# Minibinder design against a Fibrobacter cytoplasmic protein

The target is a cytoplasmic protein from an unclassified Fibrobacter, or possibly one domain of it.

Target sequence: MTILLYMNFDELHKLSFKNRGVLSTATQCGCFYCKRLFAPSEITEWTDDGEETALCPYCSIDSVIPNLDNTLNAELLETMNQKFF

Starting binder sequence: NEEEEEKLLKEYIEYMKSLIRKYRRLEEMKAEEAMKKAGESMKELVREFLEEVKSKEKRRRFKEMLEEALKENEGIEALEKVIREMIEIVDQ

Structure prediction before any mutation:
């Protein structure tokens, strides 16, 4: 596999769901629809169903994932975009 | 065990509802290719659910959630089609 570290993109996708808790402790996040990286503090809107899932502040899609273990970068967002969008 | 399957059922229901909401946002943006890929992801989630949850009663509850979602999204033709396909997968 080109992604040699056994990345599980389905598990990363699940981090876009009910992520308020993990985003509260992250210093960086990104949206895999619009492929922008940004600080979690820029997030101002959350889903209507309990306010637990972030909406991207730039494109409004609920596809925000946190940076965990310094794995988030533009290449990862591009890969996720190609896989899910 | 029963308690673990009940927890899984609830998690799959909530995640599927999240995917349905994401589909609606893509439809509002007229993002047709992304909608197609999202639909395939939703169907794959159903297959994953069926691999993890074997209880006939819990599968019926998941199907009931999909039937409710179908009614709630009346008028969104592409989403209705995907939800019907998911129900068909549950029925195998």
């Amino acid at each position: 596999m080109t992604i040699l570290l056994y990345m599980n993109f389905d598990e990363l996708h699940k981090l876009s769901f009910k992520n308020r808790g993990v985003l509260s402790t992250a210093t960086q996040c990104g949206c895999f629809y619009c492929k922008r990286l940004f600080a979690p503090s820029e997030i101002t809107e959350w889903t209507d169903d309990g306010e637990e899932t972030a909406l991207c502040p730039y494109c409004s899609i609920d596809s925000v994932i946190p940076n965990l273990d310094n794995t988030l970068n533009a290449e990862l967002l591009e890969t996720m975009n190609q896989k899910f969008f | 065990n029963e308690e673990e399957e009940e927890k899984l059922l609830k998690e799959y229901i909530e995640y599927m509802k999240s995917l349905i909401r994401k589909y609606r946002r893509l439809e509002e943006m007229k993002a047709e290719e992304a909608m197609k890929k999202a639909g395939e992801s939703m169907k794959e989630l159903v297959r994953e659910f069926l691999e993890e949850v074997k209880s006939k009663e819990k599968r019926r509850r998941f199907k009931e959630m999909l039937e409710e979602a179908l009614k709630e999204n009346e008028g969104i033709e592409a989403l209705e089609k995907v939800i019907r396909e998911m129900i068909e997968i549950v029925d195998q």

All structures and binding outcomes here are predictions from modeled complexes, not measurements.

## 1. K22Y/E48K

The starting design is the current lead. Its K22, in helix 1, hydrogen-bonds to target S16 and the D62 backbone, while its E48, in helix 2, forms a salt bridge with target K14. With K22Y/E48K, predicted affinity falls, and the model cannot place the binder reliably. Tyrosine may fit poorly in the lysine's polar site, and K48 could repel target K14, but either substitution might be responsible.

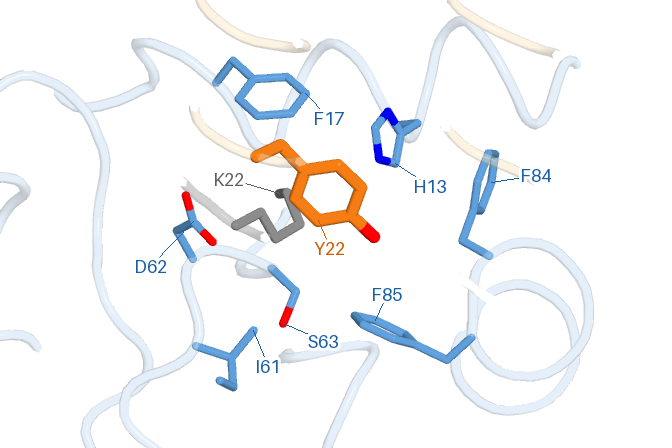
K22Y near target H13, D62 and F85, with the old side chain gray, the new one orange and target residues blue. In every panel, a dashed line is a polar contact in that particular model; the text follows the consensus of the predictions, so the two can differ.

## 2. R25M

Binder R25, in helix 1, lies against target L55. Replacing it with methionine is predicted to weaken binding and leaves no dependable pose. Methionine could plausibly keep a nonpolar contact, so the loss suggests that arginine's charge or hydrogen bonding matters, perhaps because target D62 is close.

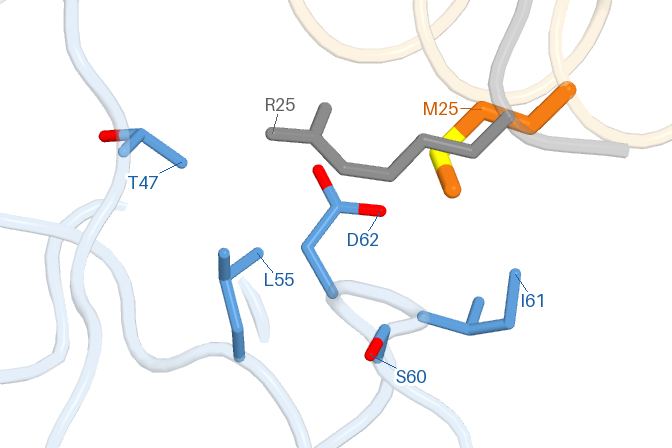
R25M beside target L55, S60, I61 and D62.

## 3. Y15K/E48D

Binder Y15, in helix 1, hydrogen-bonds to target H13 and rests against H13, K14 and F17; E48 pairs with that same K14. Computed binding goes down with Y15K/E48D, and the binder's position becomes uncertain. A lysine may be unwelcome beside target K14, or the shorter aspartate may fall short of the salt bridge.

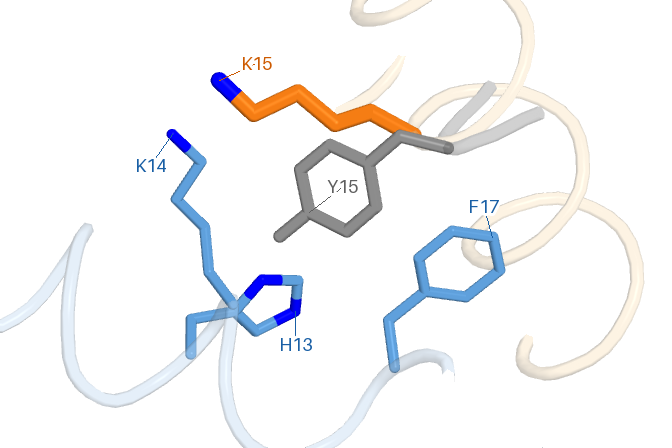
Y15K with target H13, K14 and F17.

## 4. Y15R/R25F

This candidate replaces the binder's tyrosine at target H13, K14 and F17, together with its arginine at target L55. By the model, it is less likely to bind, and no clear arrangement emerges. It again puts a positive charge at 15 and removes one at 25, so both substitutions are suspect.

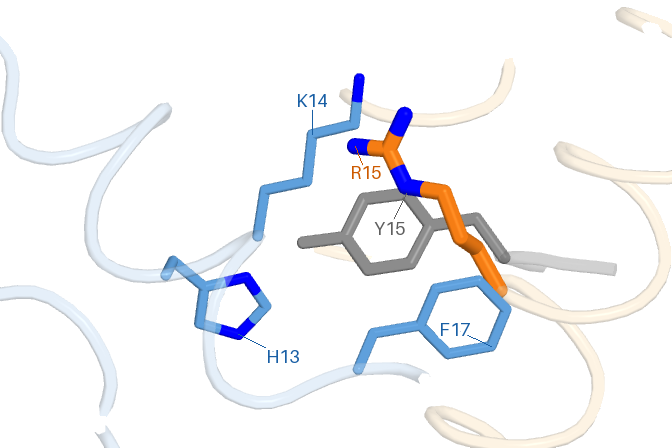
Y15R alongside target H13, K14 and F17.

## 5. A31K

Binder A31 sits in the loop between helices 1 and 2, just grazing target Y33. Lysine here leaves predicted affinity about the same, and the substitution is not kept. K31 leans on target Y33 while binder M29 loses that contact, and binder R21 gains a salt bridge to target D62. These shifts may simply offset one another.

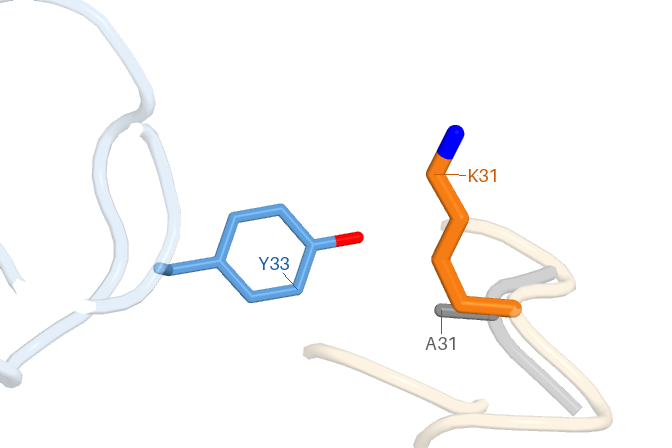
A31K next to target Y33.

## 6. Y15R/L26F

Y15R again replaces the binder's ring at target H13, K14 and F17, now alongside a substitution at L26, which nestles against target Y33 and F85 from helix 1. Predicted affinity falls, with no trustworthy pose. Phenylalanine may crowd those aromatics. Every candidate with a basic residue at 15 has lost ground, though each carries a second substitution.

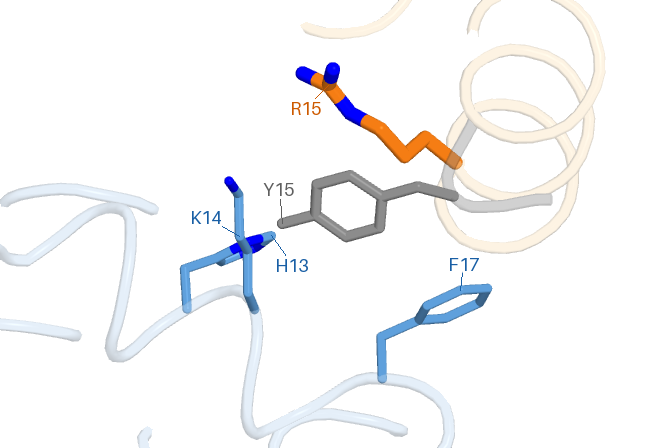
Y15R facing target H13, K14 and F17.

## 7. K37R

Binder K37, in helix 2, hydrogen-bonds to the target Q82 backbone and lies along F84 and F85. Computed binding is essentially unchanged by K37R, so the current lead stands. Arginine keeps the hydrogen bond and the F85 contact, though not the one with F84, and the two long, basic side chains appear roughly interchangeable.

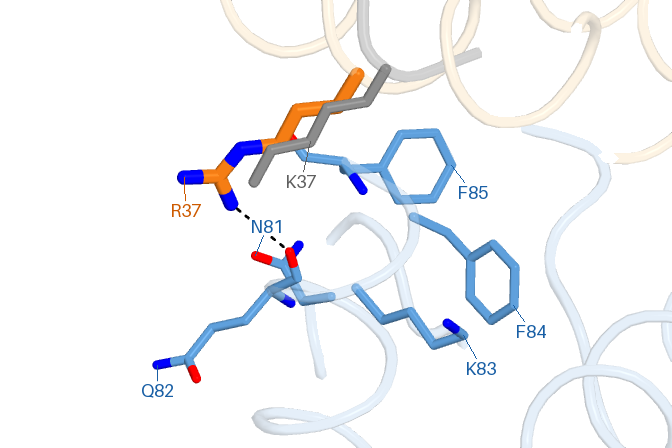
K37R near target Q82, F84 and F85.

## 8. K37G

This substitution removes the same binder side chain from target Q82, F84 and F85 altogether. Predicted affinity rises, and K37G becomes the current lead. Glycine gives up the hydrogen bond and only brushes the two phenylalanines, while binder K22 gains contact with target F85. Glycine usually costs helix stability, but here the space may let the target's C-terminus settle closer, which neither lysine nor arginine would allow.

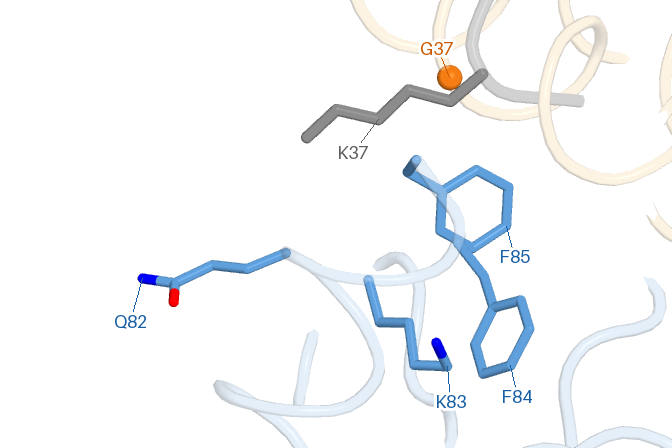
K37G with target Q82, K83, F84 and F85.

## 9. E14V/G37Q

Binder E14, in helix 1, touches target F17, and G37 skims target F84 and F85. E14V/G37Q is predicted to weaken binding sharply, and the model finds no settled pose. Glutamine refills the space at 37, and valine is a poorer helix former than glutamate. The size of the loss cannot be assigned to either alone.

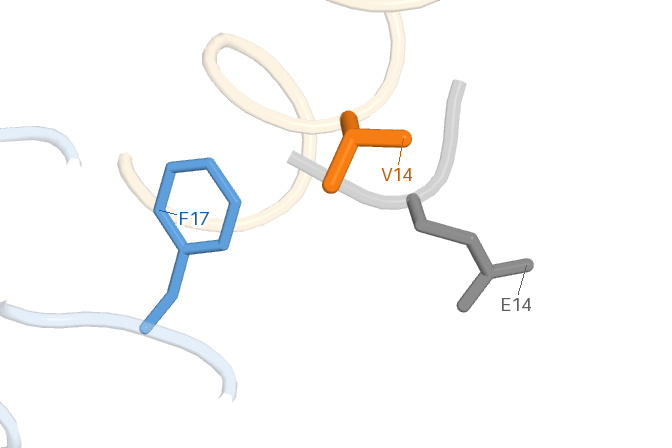
E14V beside target F17.

## 10. A38Y/S41L

In helix 2, binder A38 makes a backbone-to-backbone hydrogen bond with target F84, and S41 lightly touches target K83 and F84. Computed binding goes down with A38Y/S41L. Y38 hydrogen-bonds to target H13, L41 reaches target D10, and both lie against H13 and F84. However, the backbone bond disappears, as do binder K22's contact with target F85 and L26's with Y33. The added bulk probably pushes the partners out of their close fit.

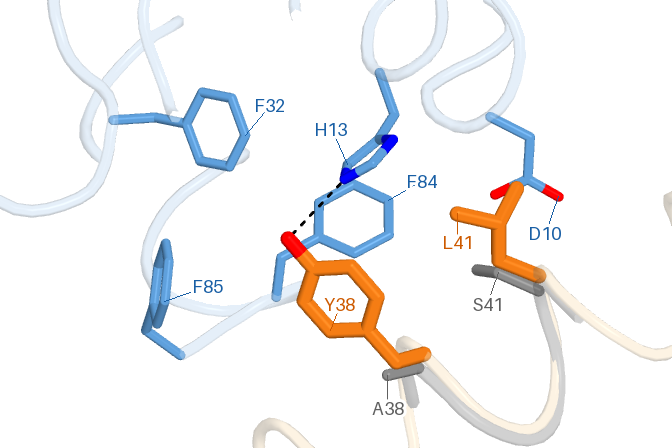
A38Y/S41L near target D10, H13 and F84, with the old binder overlaid on the new pose.

## 11. Y12K/Y15I

Binder Y12, in helix 1, has no consistent target contact, whereas Y15 meets target H13, K14 and F17. With Y12K/Y15I, predicted affinity rises greatly, making this the current lead. K12 forms a salt bridge with target D10, and I15 fits against D10, H13 and K14. Binder S18 gains a hydrogen bond to target H13, while R21 loses its salt bridge to target D49. The new charge pair and smaller residue at 15 may together reseat helix 1, but their shares are unknown.

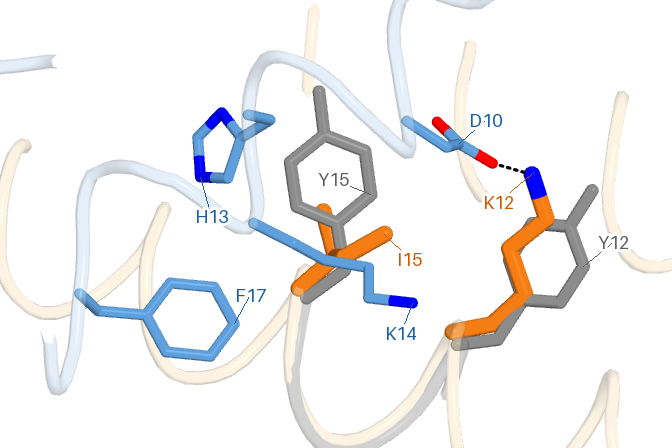
Y12K/Y15I near target D10, H13, K14 and F17, with the old binder overlaid on the new pose.

## 12. I15N/A34S

In the current lead, I15 contacts target D10, H13 and K14, and A34, in helix 2, contacts target Y33. The I15N/A34S candidate is more likely to bind, by the model, and takes over as the current lead. N15 hydrogen-bonds to target H13 and the D10 backbone, while S34 adds a hydrogen bond to target Y33. Binder L45 also comes against target F84. Both substitutions seem to supply polar partners with little added bulk, though neither is tested alone.

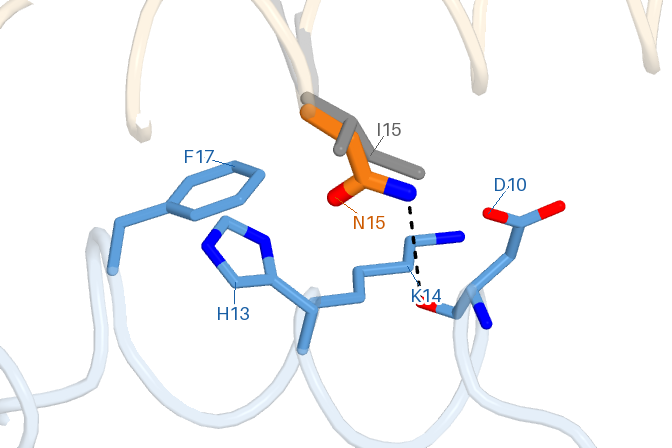
I15N among target D10, H13, K14 and F17.

## 13. S41E

Binder S41 now hydrogen-bonds to the target K83 backbone and sits against F84. Glutamate here makes computed binding go down steeply, with no reliable placement of the binder. Its carboxylate cannot donate a hydrogen bond as serine's hydroxyl can, and the longer side chain probably lacks room.

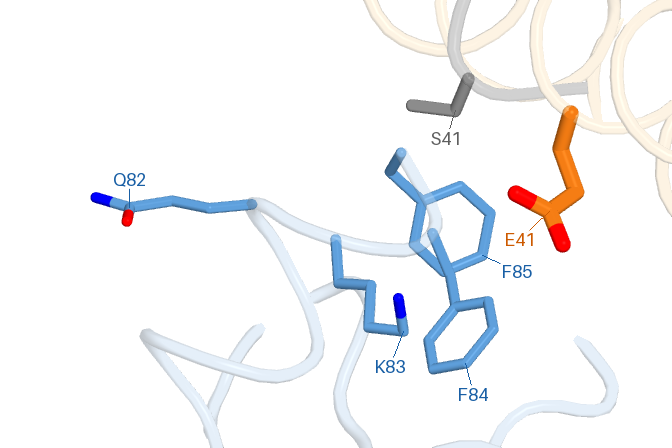
S41E by target K83, F84 and F85.

## 14. S41F

Phenylalanine replaces the same binder serine at target K83 and F84. Predicted affinity falls a long way. F41 touches target F9, K83 and F84, but the hydrogen bond is gone, and binder E11 and K12 no longer rest on target D10. New salt bridges elsewhere do not compensate. Together with the glutamate and leucine candidates, this suggests that position 41 needs to stay small.

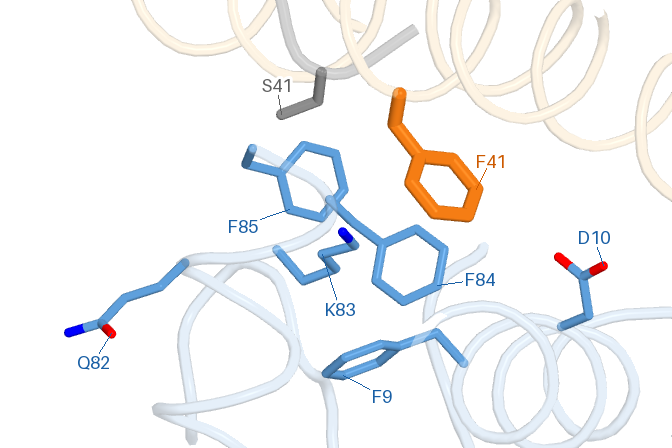
S41F with target F9, D10, K83 and F84.

## 15. N15L/K22R

Binder N15 hydrogen-bonds to target H13 and the D10 backbone; K22 bonds to target H13, S16 and the D62 backbone. N15L/K22R is predicted to weaken binding greatly. R22 keeps those bonds and adds a salt bridge to target D62, whereas L15 loses its bonds and touches F17 instead. Binder E11 also leaves target D10. Helix 1 may have shifted, but the cause is unresolved: isoleucine works at 15, so nonpolar character alone is no explanation, and arginine's bulk could contribute.

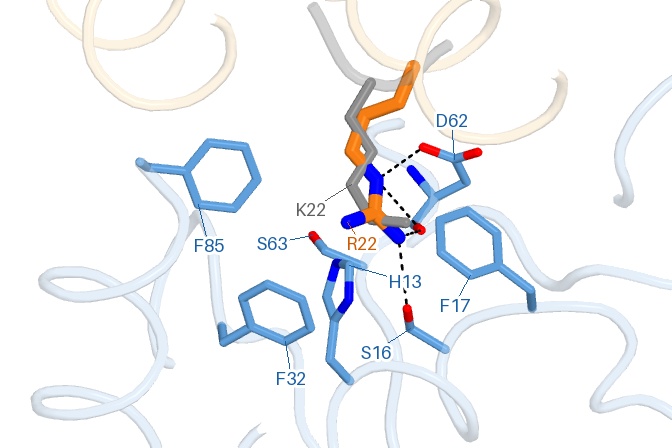
K22R amid target H13, S16, F17, D62 and F85.

## 16. L45V/E48K

In helix 2, binder L45 rests on target F84, and E48 now forms a salt bridge with target K83. With L45V/E48K, the binder is far less likely to bind, by the model. V45 makes no lasting contact, and K48 pairs with target D10, which binder E11 and K12 no longer lie against. Valine is probably too short, and K48 may compete with K12 for D10; the two effects are not separated.

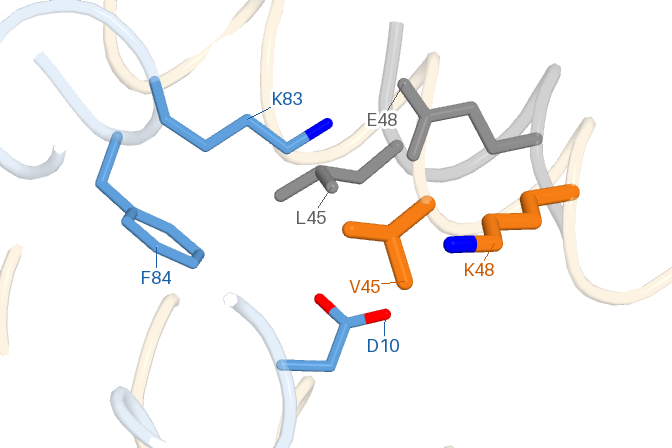
L45V/E48K near target D10, K83 and F84.

## The resulting design and the target's preferences

The best design is candidate 12, carrying Y12K/Y15N/A34S/K37G. Its predicted affinity is far above the start's, and its interface is modeled with confidence.

Final binder sequence: NEEEEEKLLKEKIENMKSLIRKYRRLEEMKAEESMKGAGESMKELVREFLEEVKSKEKRRRFKEMLEEALKENEGIEALEKVIREMIEIVDQ

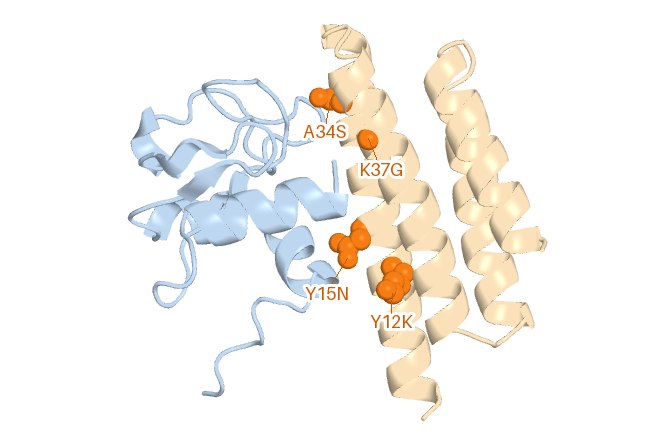
The whole final complex, with the target pale blue, the binder pale orange and side chains that differ from the start as orange spheres.

On binder helix 1, the predictions favor lysine at 12 to pair with target D10, and a compact residue at 15, preferably asparagine bonding to target H13 and the D10 backbone. Both preferences come from paired substitutions. Binder K22 bonds to target H13, S16 and D62, and R25 now forms a salt bridge with D62; no candidate replacing either does better. Nonpolar binder residues L19, L26 and M29 between them cover target F84, F85, Y33 and I61.

On helix 2, the predictions favor small side chains facing target Y33 and the C-terminus: serine at 34, glycine at 37, alanine at 38, whose backbone now bonds to target F85, and serine at 41. Further along, they favor keeping leucine at 45 against target F84 and glutamate at 48 opposite target K83.

The clearest things to avoid are a larger residue at binder position 41 and the loss of arginine at 25, since single substitutions show both. Paired substitutions also argue, less firmly, against positive charge at 15 or 48 and added bulk at 26 or 38. Extra contacts alone do not ensure stronger predicted binding, especially when they come at the expense of those with target D10 or the C-terminal backbone.